# Mutating a minibinder against a DUF4142 protein

The target is a DUF4142 domain-containing protein from Ferruginibacter sp., possibly just one domain of it. Its site is a helical surface where nonpolar side chains lie among charged ones.

Target sequence: MLTNATEINLEEIKLGKLAQQKGKLTVVKKLAEMMEDDYSKSMISLTALAREKSITIPNSLNHASEADYKELNNVPVSNFDLKYCDMMVNGHKVAIAMFEKDSTELNNPDIKQWAIATLPTLRKHLAHSILARAACEKIK

Starting binder: MSDEEKKIIEKIALILHEMKQALFKMLNSSDKKEIKKSKKRFKKLLVQLVKIYEDSDDESFPPNLSSIINILTSFEEFKKRQ

Structure prediction before any mutation:
Amino acid sequence: MLTNATEINLEEIKLGKLAQQKGKLTVVKKLAEMMEDDYSKSMISLTALAREKSITIPNSLNHASEADYKELNNVPVSNFDLKYCDMMVNGHKVAIAMFEKDSTELNNPDIKQWAIATLPTLRKHLAHSILARAACEKIK
Amino acid sequence: MSDEEKKIIEKIALILHEMKQALFKMLNSSDKKEIKKSKKRFKKLLVQLVKIYEDSDDESFPPNLSSIINILTSFEEFKKRQ
Repeated sequence: MLTNATEINLEEIKLGKLAQQKGKLTVVKKLAEMMEDDYSKSMISLTALAREKSITIPNSLNHASEADYKELNNVPVSNFDLKYCDMMVNGHKVAIAMFEKDSTELNNPDIKQWAIATLPTLRKHLAHSILARAACEKIK
Repeated sequence: MSDEEKKIIEKIALILHEMKQALFKMLNSSDKKEIKKSKKRFKKLLVQLVKIYEDSDDESFPPNLSSIINILTSFEEFKKRQ
């Protein structure tokens, strides 16, 4: 649980920074800023929980996350906004499903409560990501 | 809550309601002209919603997240079936 959450946070922060620099649409840059801000705050609470539970968590991107960053960074400028939004929608659907499962199935009450407390933020991110992706597509 | 904020929240609620009505027609109509008209209406409403979000400084927007997720997800599934 905490390792997977940490890997998500590290990836989303790095992708958010990239999209703030390379994004063109205002709605995409706002989404990217929200991602970096929210996942940076989440990283603080996640790190504190991991320390309290004596759980080791990653401090750098895994290979899959580095591949995601490389893929986004190499997309042509004209398709960057749509690609970022699509990655955010798909990634958040997966993350919400994981956290919903963990909120009902985990035995550790502090980790379970952290997952429950995180779900509203993930649902906010999904809604904004879908809105931003729809905005990217209306240009076509 | 200021009067401006209350008016924005009411406008968003109206937009989401009308988007849901347009989506219902797209999903349930057998008339291709009605489907096309409803899709165009949905896209116009989406443009209005995006403008409200872009102009907002408040990350609590949108006020009805579950409704937005359901509406936009259903629209994207409809588009994939085209």

Every structure and binding effect here is a computed estimate, plausible but never measured.

The 82-residue binder lays helices 2 and 3 and their connecting loop around target Val27, Ala127, His128 and Leu131. Below, residues numbered 42 to 79 are the binder's, and all others are the target's. Each variant is compared with the parent sequence, the best design so far.

## K43R/L65Y

Lys43 in helix 2 has no steady partner, while Leu65 in helix 3 rests on target Lys124. The calculation favors this variant, which becomes the parent sequence. Arg43 grazes Lys140, and Tyr65 spans Lys124 and Ala127. The broader ring may seat helix 3 better, though neither mutation is tested alone.

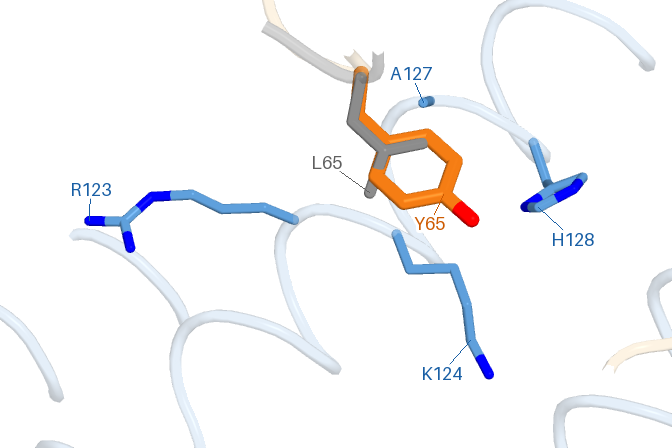
L65Y beside target Arg123, Lys124, Ala127 and His128, with the old side chain gray, the new one orange and target residues blue. Throughout, dashed lines are the polar contacts of just the one model drawn; the text counts only contacts that most of the models share.

## Y53T/E76W

Tyr53 in helix 2 lies against target His128 and Leu131; Glu76 in helix 3 forms a salt bridge with Arg133. The pair is strongly disfavored by the calculation, and no reliable binding arrangement emerges. Threonine probably cannot fill the ring's space, and tryptophan cannot replace the charge.

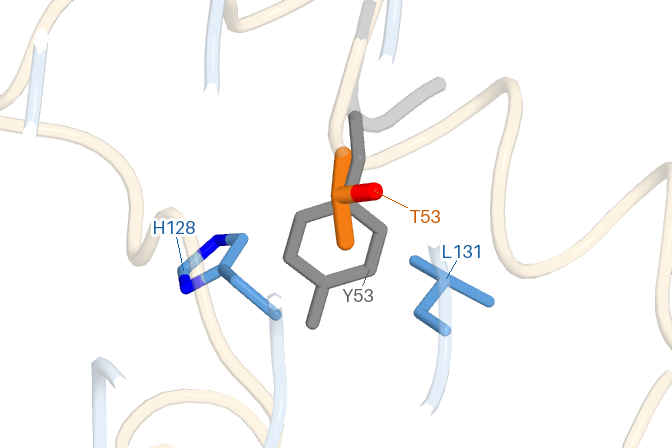
Y53T overlaid on the parent's pose, with target His128 and Leu131.

## D55E/Y65L

Asp55 in helix 2 skims target Lys30, and Tyr65 covers Lys124 and Ala127. The result is a poorer predicted binder. Glu55 remains peripheral, while Leu65 keeps only Ala127, consistent with tyrosine supplying useful packing.

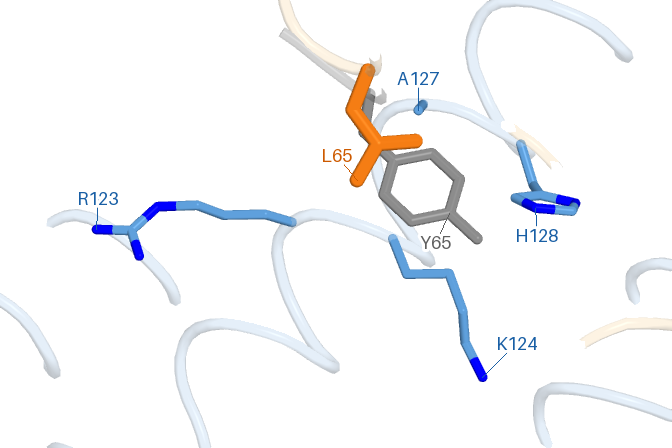
Y65L near target Lys124 and Ala127.

## Y53H/E54W

Tyr53 contacts target His128 and Leu131. Its neighbor Glu54 sits against Thr26 and Val27 and hydrogen-bonds to the Val27 backbone. Predicted binding is much poorer. His53 keeps both partners and hydrogen-bonds to His128, but Trp54 retains only Val27 packing. Lost polar contacts at 54 or the smaller ring at 53 could be responsible.

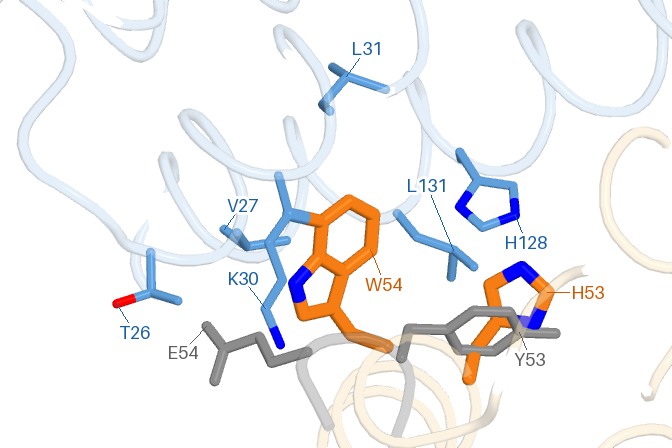
Y53H and E54W among target Thr26, Val27, His128 and Leu131.

## Y53Q/Y65D

Tyr53 meets target His128 and Leu131, and Tyr65 meets Lys124 and Ala127. The calculation heavily disfavors replacing them. Gln53 hydrogen-bonds to His128 and touches Val27 and Leu131, but Asp65 has no lasting contact. New hydrogen bonds apparently cannot repay the loss of both aromatic surfaces.

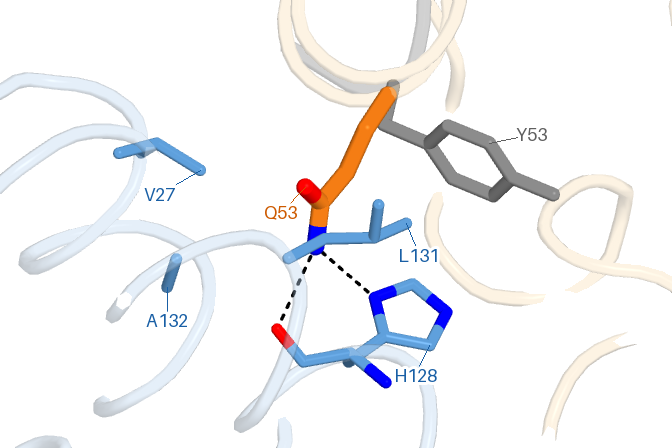
Y53Q with target Val27, His128, Leu131 and Ala132.

## R43W/I69F

Arg43 brushes target Lys140, while Ile69 in helix 3 nestles among Leu126, Ala127 and Ile130. This is a far poorer predicted binder, with no dependable placement. Phenylalanine may crowd the space isoleucine fits, although Trp43 could also contribute.

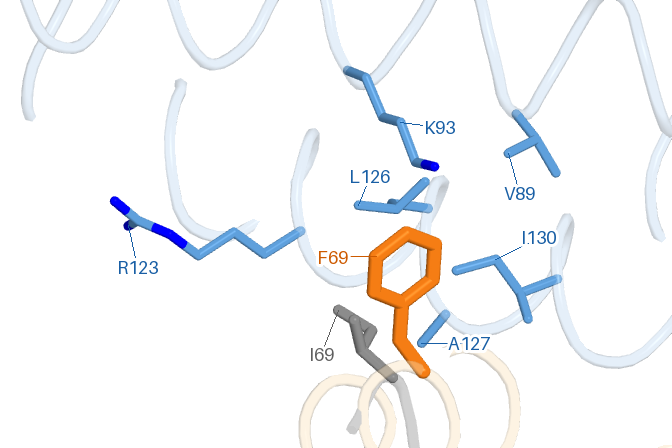
I69F overlaid on the parent's pose, near target Leu126, Ala127 and Ile130.

## V50M/E54S

In helix 2, Val50 touches target Val27, Leu131 and Ala135, and Glu54 engages Thr26, Val27 and Lys30. The calculation strongly disfavors the variant and cannot settle on a complex. Methionine may be too long here, and serine too short to replace glutamate's contacts.

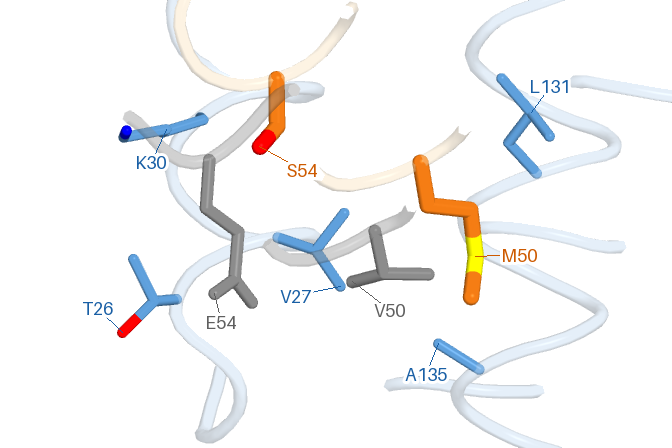
V50M and E54S with target Thr26, Val27, Leu131 and Ala135.

## S60L/S66N

Neither Ser60 in the loop nor Ser66 in helix 3 contacts the target consistently. The variant is a better predicted binder, and both mutations carry forward. Leu60 still has no steady partner, and Asn66 only just reaches Arg123. Elsewhere, Asp58 gains Met34 and Tyr53 regains Lys30 packing. The direct contacts do not explain the gain.

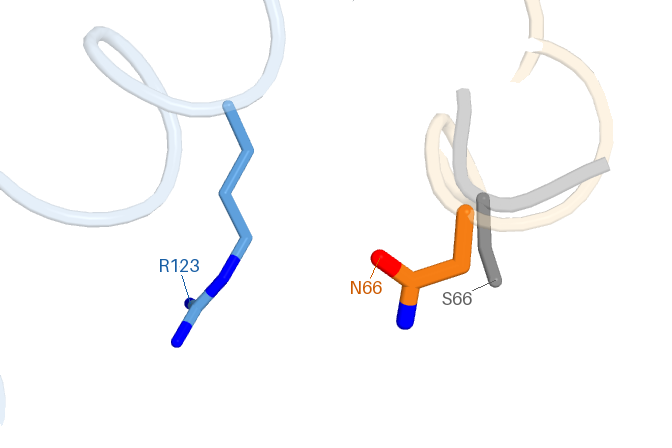
S66N beside target Arg123.

## L46F/E54D

Leu46 in helix 2 leans on target Ile139, and Glu54 on Thr26 and Val27. This combination is disfavored by the calculation. Phe46 adds Leu131, Ala134 and Ala135, but Val50 loses Val27 and Leu131. Asp54 keeps its hydrogen bond to Val27 without packing there. The losses may outweigh the ring's extra reach.

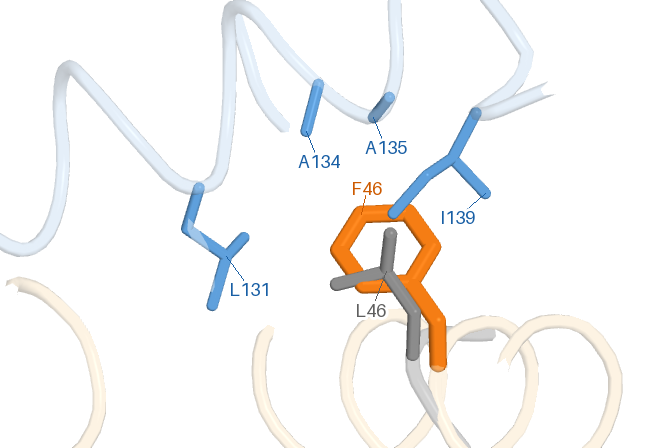
L46F among target Leu131, Ala134, Ala135 and Ile139.

## L46Y/V50M

Leu46 touches target Ile139, while Val50 fits between Val27, Leu131 and Ala135. Enlarging both gives a poorer predicted binder. Both new residues reach Ala134, but Met50 gives up Val27 and Ala135, and Leu49 loses Leu131. Extra bulk seems to disturb the fit of helix 2.

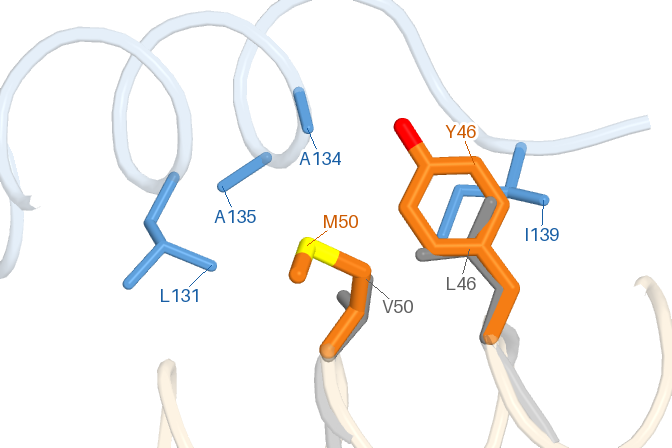
L46Y and V50M near target Leu131, Ala134 and Ile139, with the old binder overlaid on the new pose.

## L46E/E54Q

Leu46 makes a nonpolar contact with target Ile139, and Glu54 hydrogen-bonds to the Val27 backbone. The calculation disfavors the change by a wide margin. The binder shifts, with Glu46 forming a salt bridge to Arg133 and Gln54 grazing His128 and Leu131. The bridge apparently cannot compensate for the contacts left behind.

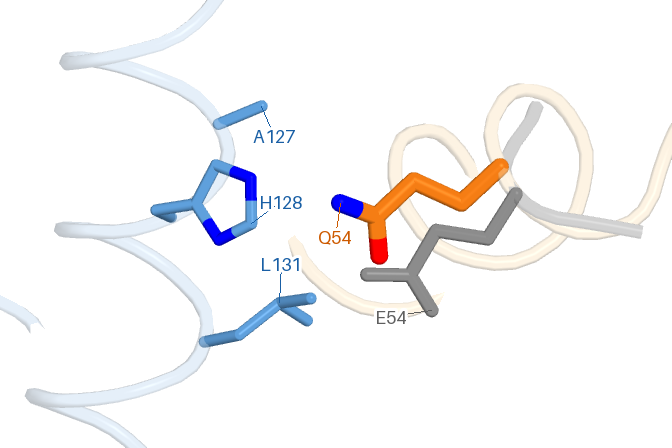
E54Q near target Ala127, His128 and Leu131, with the old binder overlaid on the new pose.

## Y53Q/K79Q

Tyr53 now contacts target Val27, Lys30, His128 and Leu131, while Lys79, just past helix 3, pairs with Glu137. Predicted binding is far poorer, and the modelled arrangement is unreliable. Losing the central ring is the likelier cause, given the earlier Tyr53 replacements.

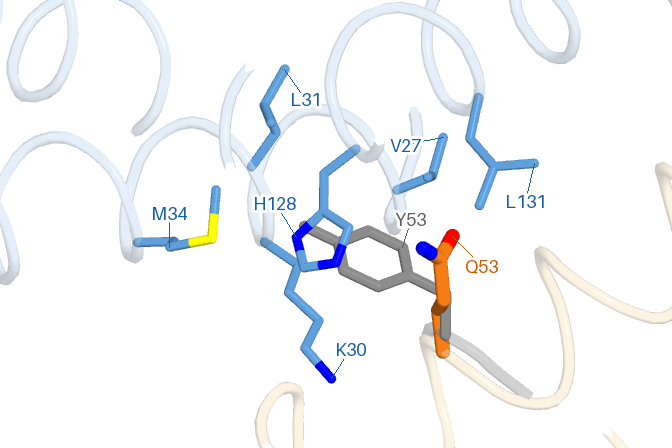
Y53Q overlaid on the parent's pose, with target Val27, Lys30, His128 and Leu131.

## E54R/Y65F

Glu54 sits at target Thr26 and Val27, and Tyr65 lies along Arg123, Lys124 and Ala127. The variant is disfavored by the calculation. In a shifted pose, Arg54 moves to Ala127, His128 and Leu131, and Phe65 loses steady contact. The long, positive arginine may drive this rearrangement.

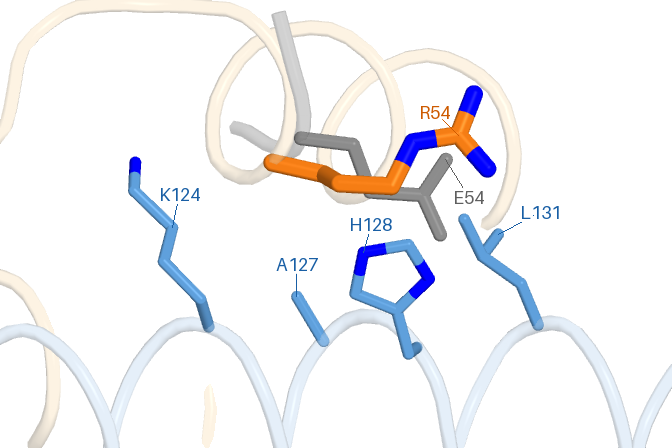
E54R near target Ala127, His128 and Leu131, with the old binder overlaid on the new pose.

## E54D/I68F

Glu54 bonds to the backbone of target Val27, and Ile68 in helix 3 touches Ala127. A much poorer predicted binder results. Asp54 stays in place but loses that bond, while its own backbone bonds to Lys30. Phe68 adds Leu131, and Tyr65 loses Arg123. Since the earlier E54D variant suffers less, bulk at 68 may add to the cost.

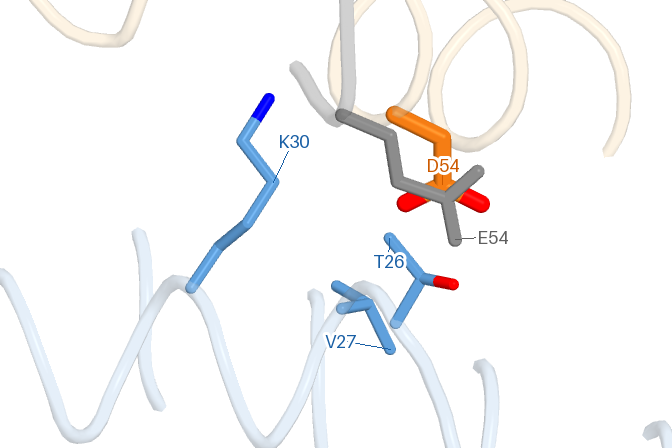
E54D beside target Thr26, Val27 and Lys30.

## L46F/F61D

Leu46 contacts target Ile139, and Phe61 in the loop rests on His128 and Leu131. The calculation is about indifferent, so the parent sequence stays. Phe46 again adds Leu131, Ala134 and Ala135, while Asp61 finds no stable partner. A gain and a loss may cancel, or both may matter little.

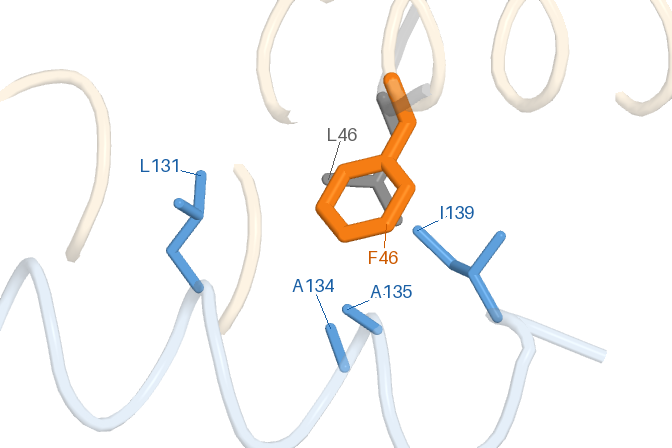
L46F with target Leu131, Ala134, Ala135 and Ile139.

## D58G/K79Y

Asp58 in the loop touches target Met34, and Lys79 forms its salt bridge with Glu137. The calculation strongly favors this variant, making it the parent sequence. The binder shifts: the Gly58 backbone and Tyr53 hydrogen-bond to His128, and Val50 trades Val27 and Leu131 for Ala134. Tyr79 has no steady contact. Glycine's flexibility may let the loop settle closer, though its effect is not isolated.

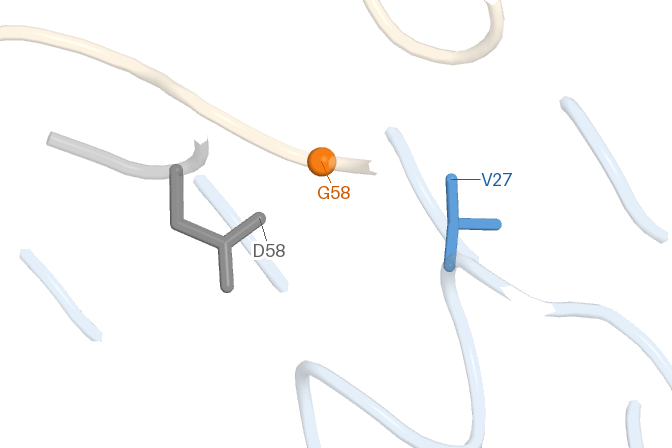
D58G with target Val27, the old binder overlaid on the new pose.

## K43R/D58G/S60L/L65Y/S66N/K79Y

The best design carries these six mutations and is a far better predicted binder than the start, with a confidently modelled interface.

Final sequence: MSDEEKKIIEKIALILHEMKQALFKMLNSSDKKEIKKSKKRFRKLLVQLVKIYEDSDGELFPPNYNSIINILTSFEEFYKRQ

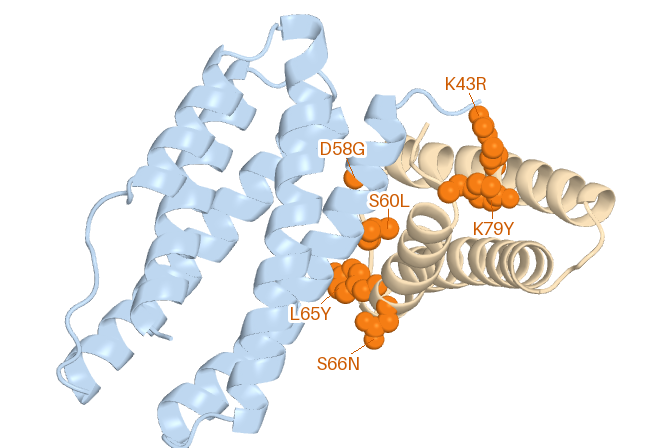
The final complex, with the target pale blue, the binder pale orange and mutated side chains as orange spheres.

## What this target wants

The predictions favor nonpolar coverage of target Ala127 and Leu131, with hydrogen bonds to His128. Binder Tyr53 is central, and every variant replacing it fares far worse. The preferred loop has Gly58 bonding to His128 and Leu60, which finally reaches Ala127, His128 and Leu131. Along helix 3, the predictions favor aromatic Tyr65 beside aliphatic Ile68, Ile69 and Leu72, with acidic Glu76 pairing with target Lys93 and Arg133. Helix 2 keeps Leu46, compact Val50 and Glu54.

The calculation disfavors variants with extra bulk at 50, 68 or 69, and every variant replacing Glu54, although that residue ends up against Ala135, away from its original partners. Because the mutations come in pairs, these preferences remain inferences. An added hydrogen bond or salt bridge is no guarantee of better predicted binding when the surrounding packing is lost.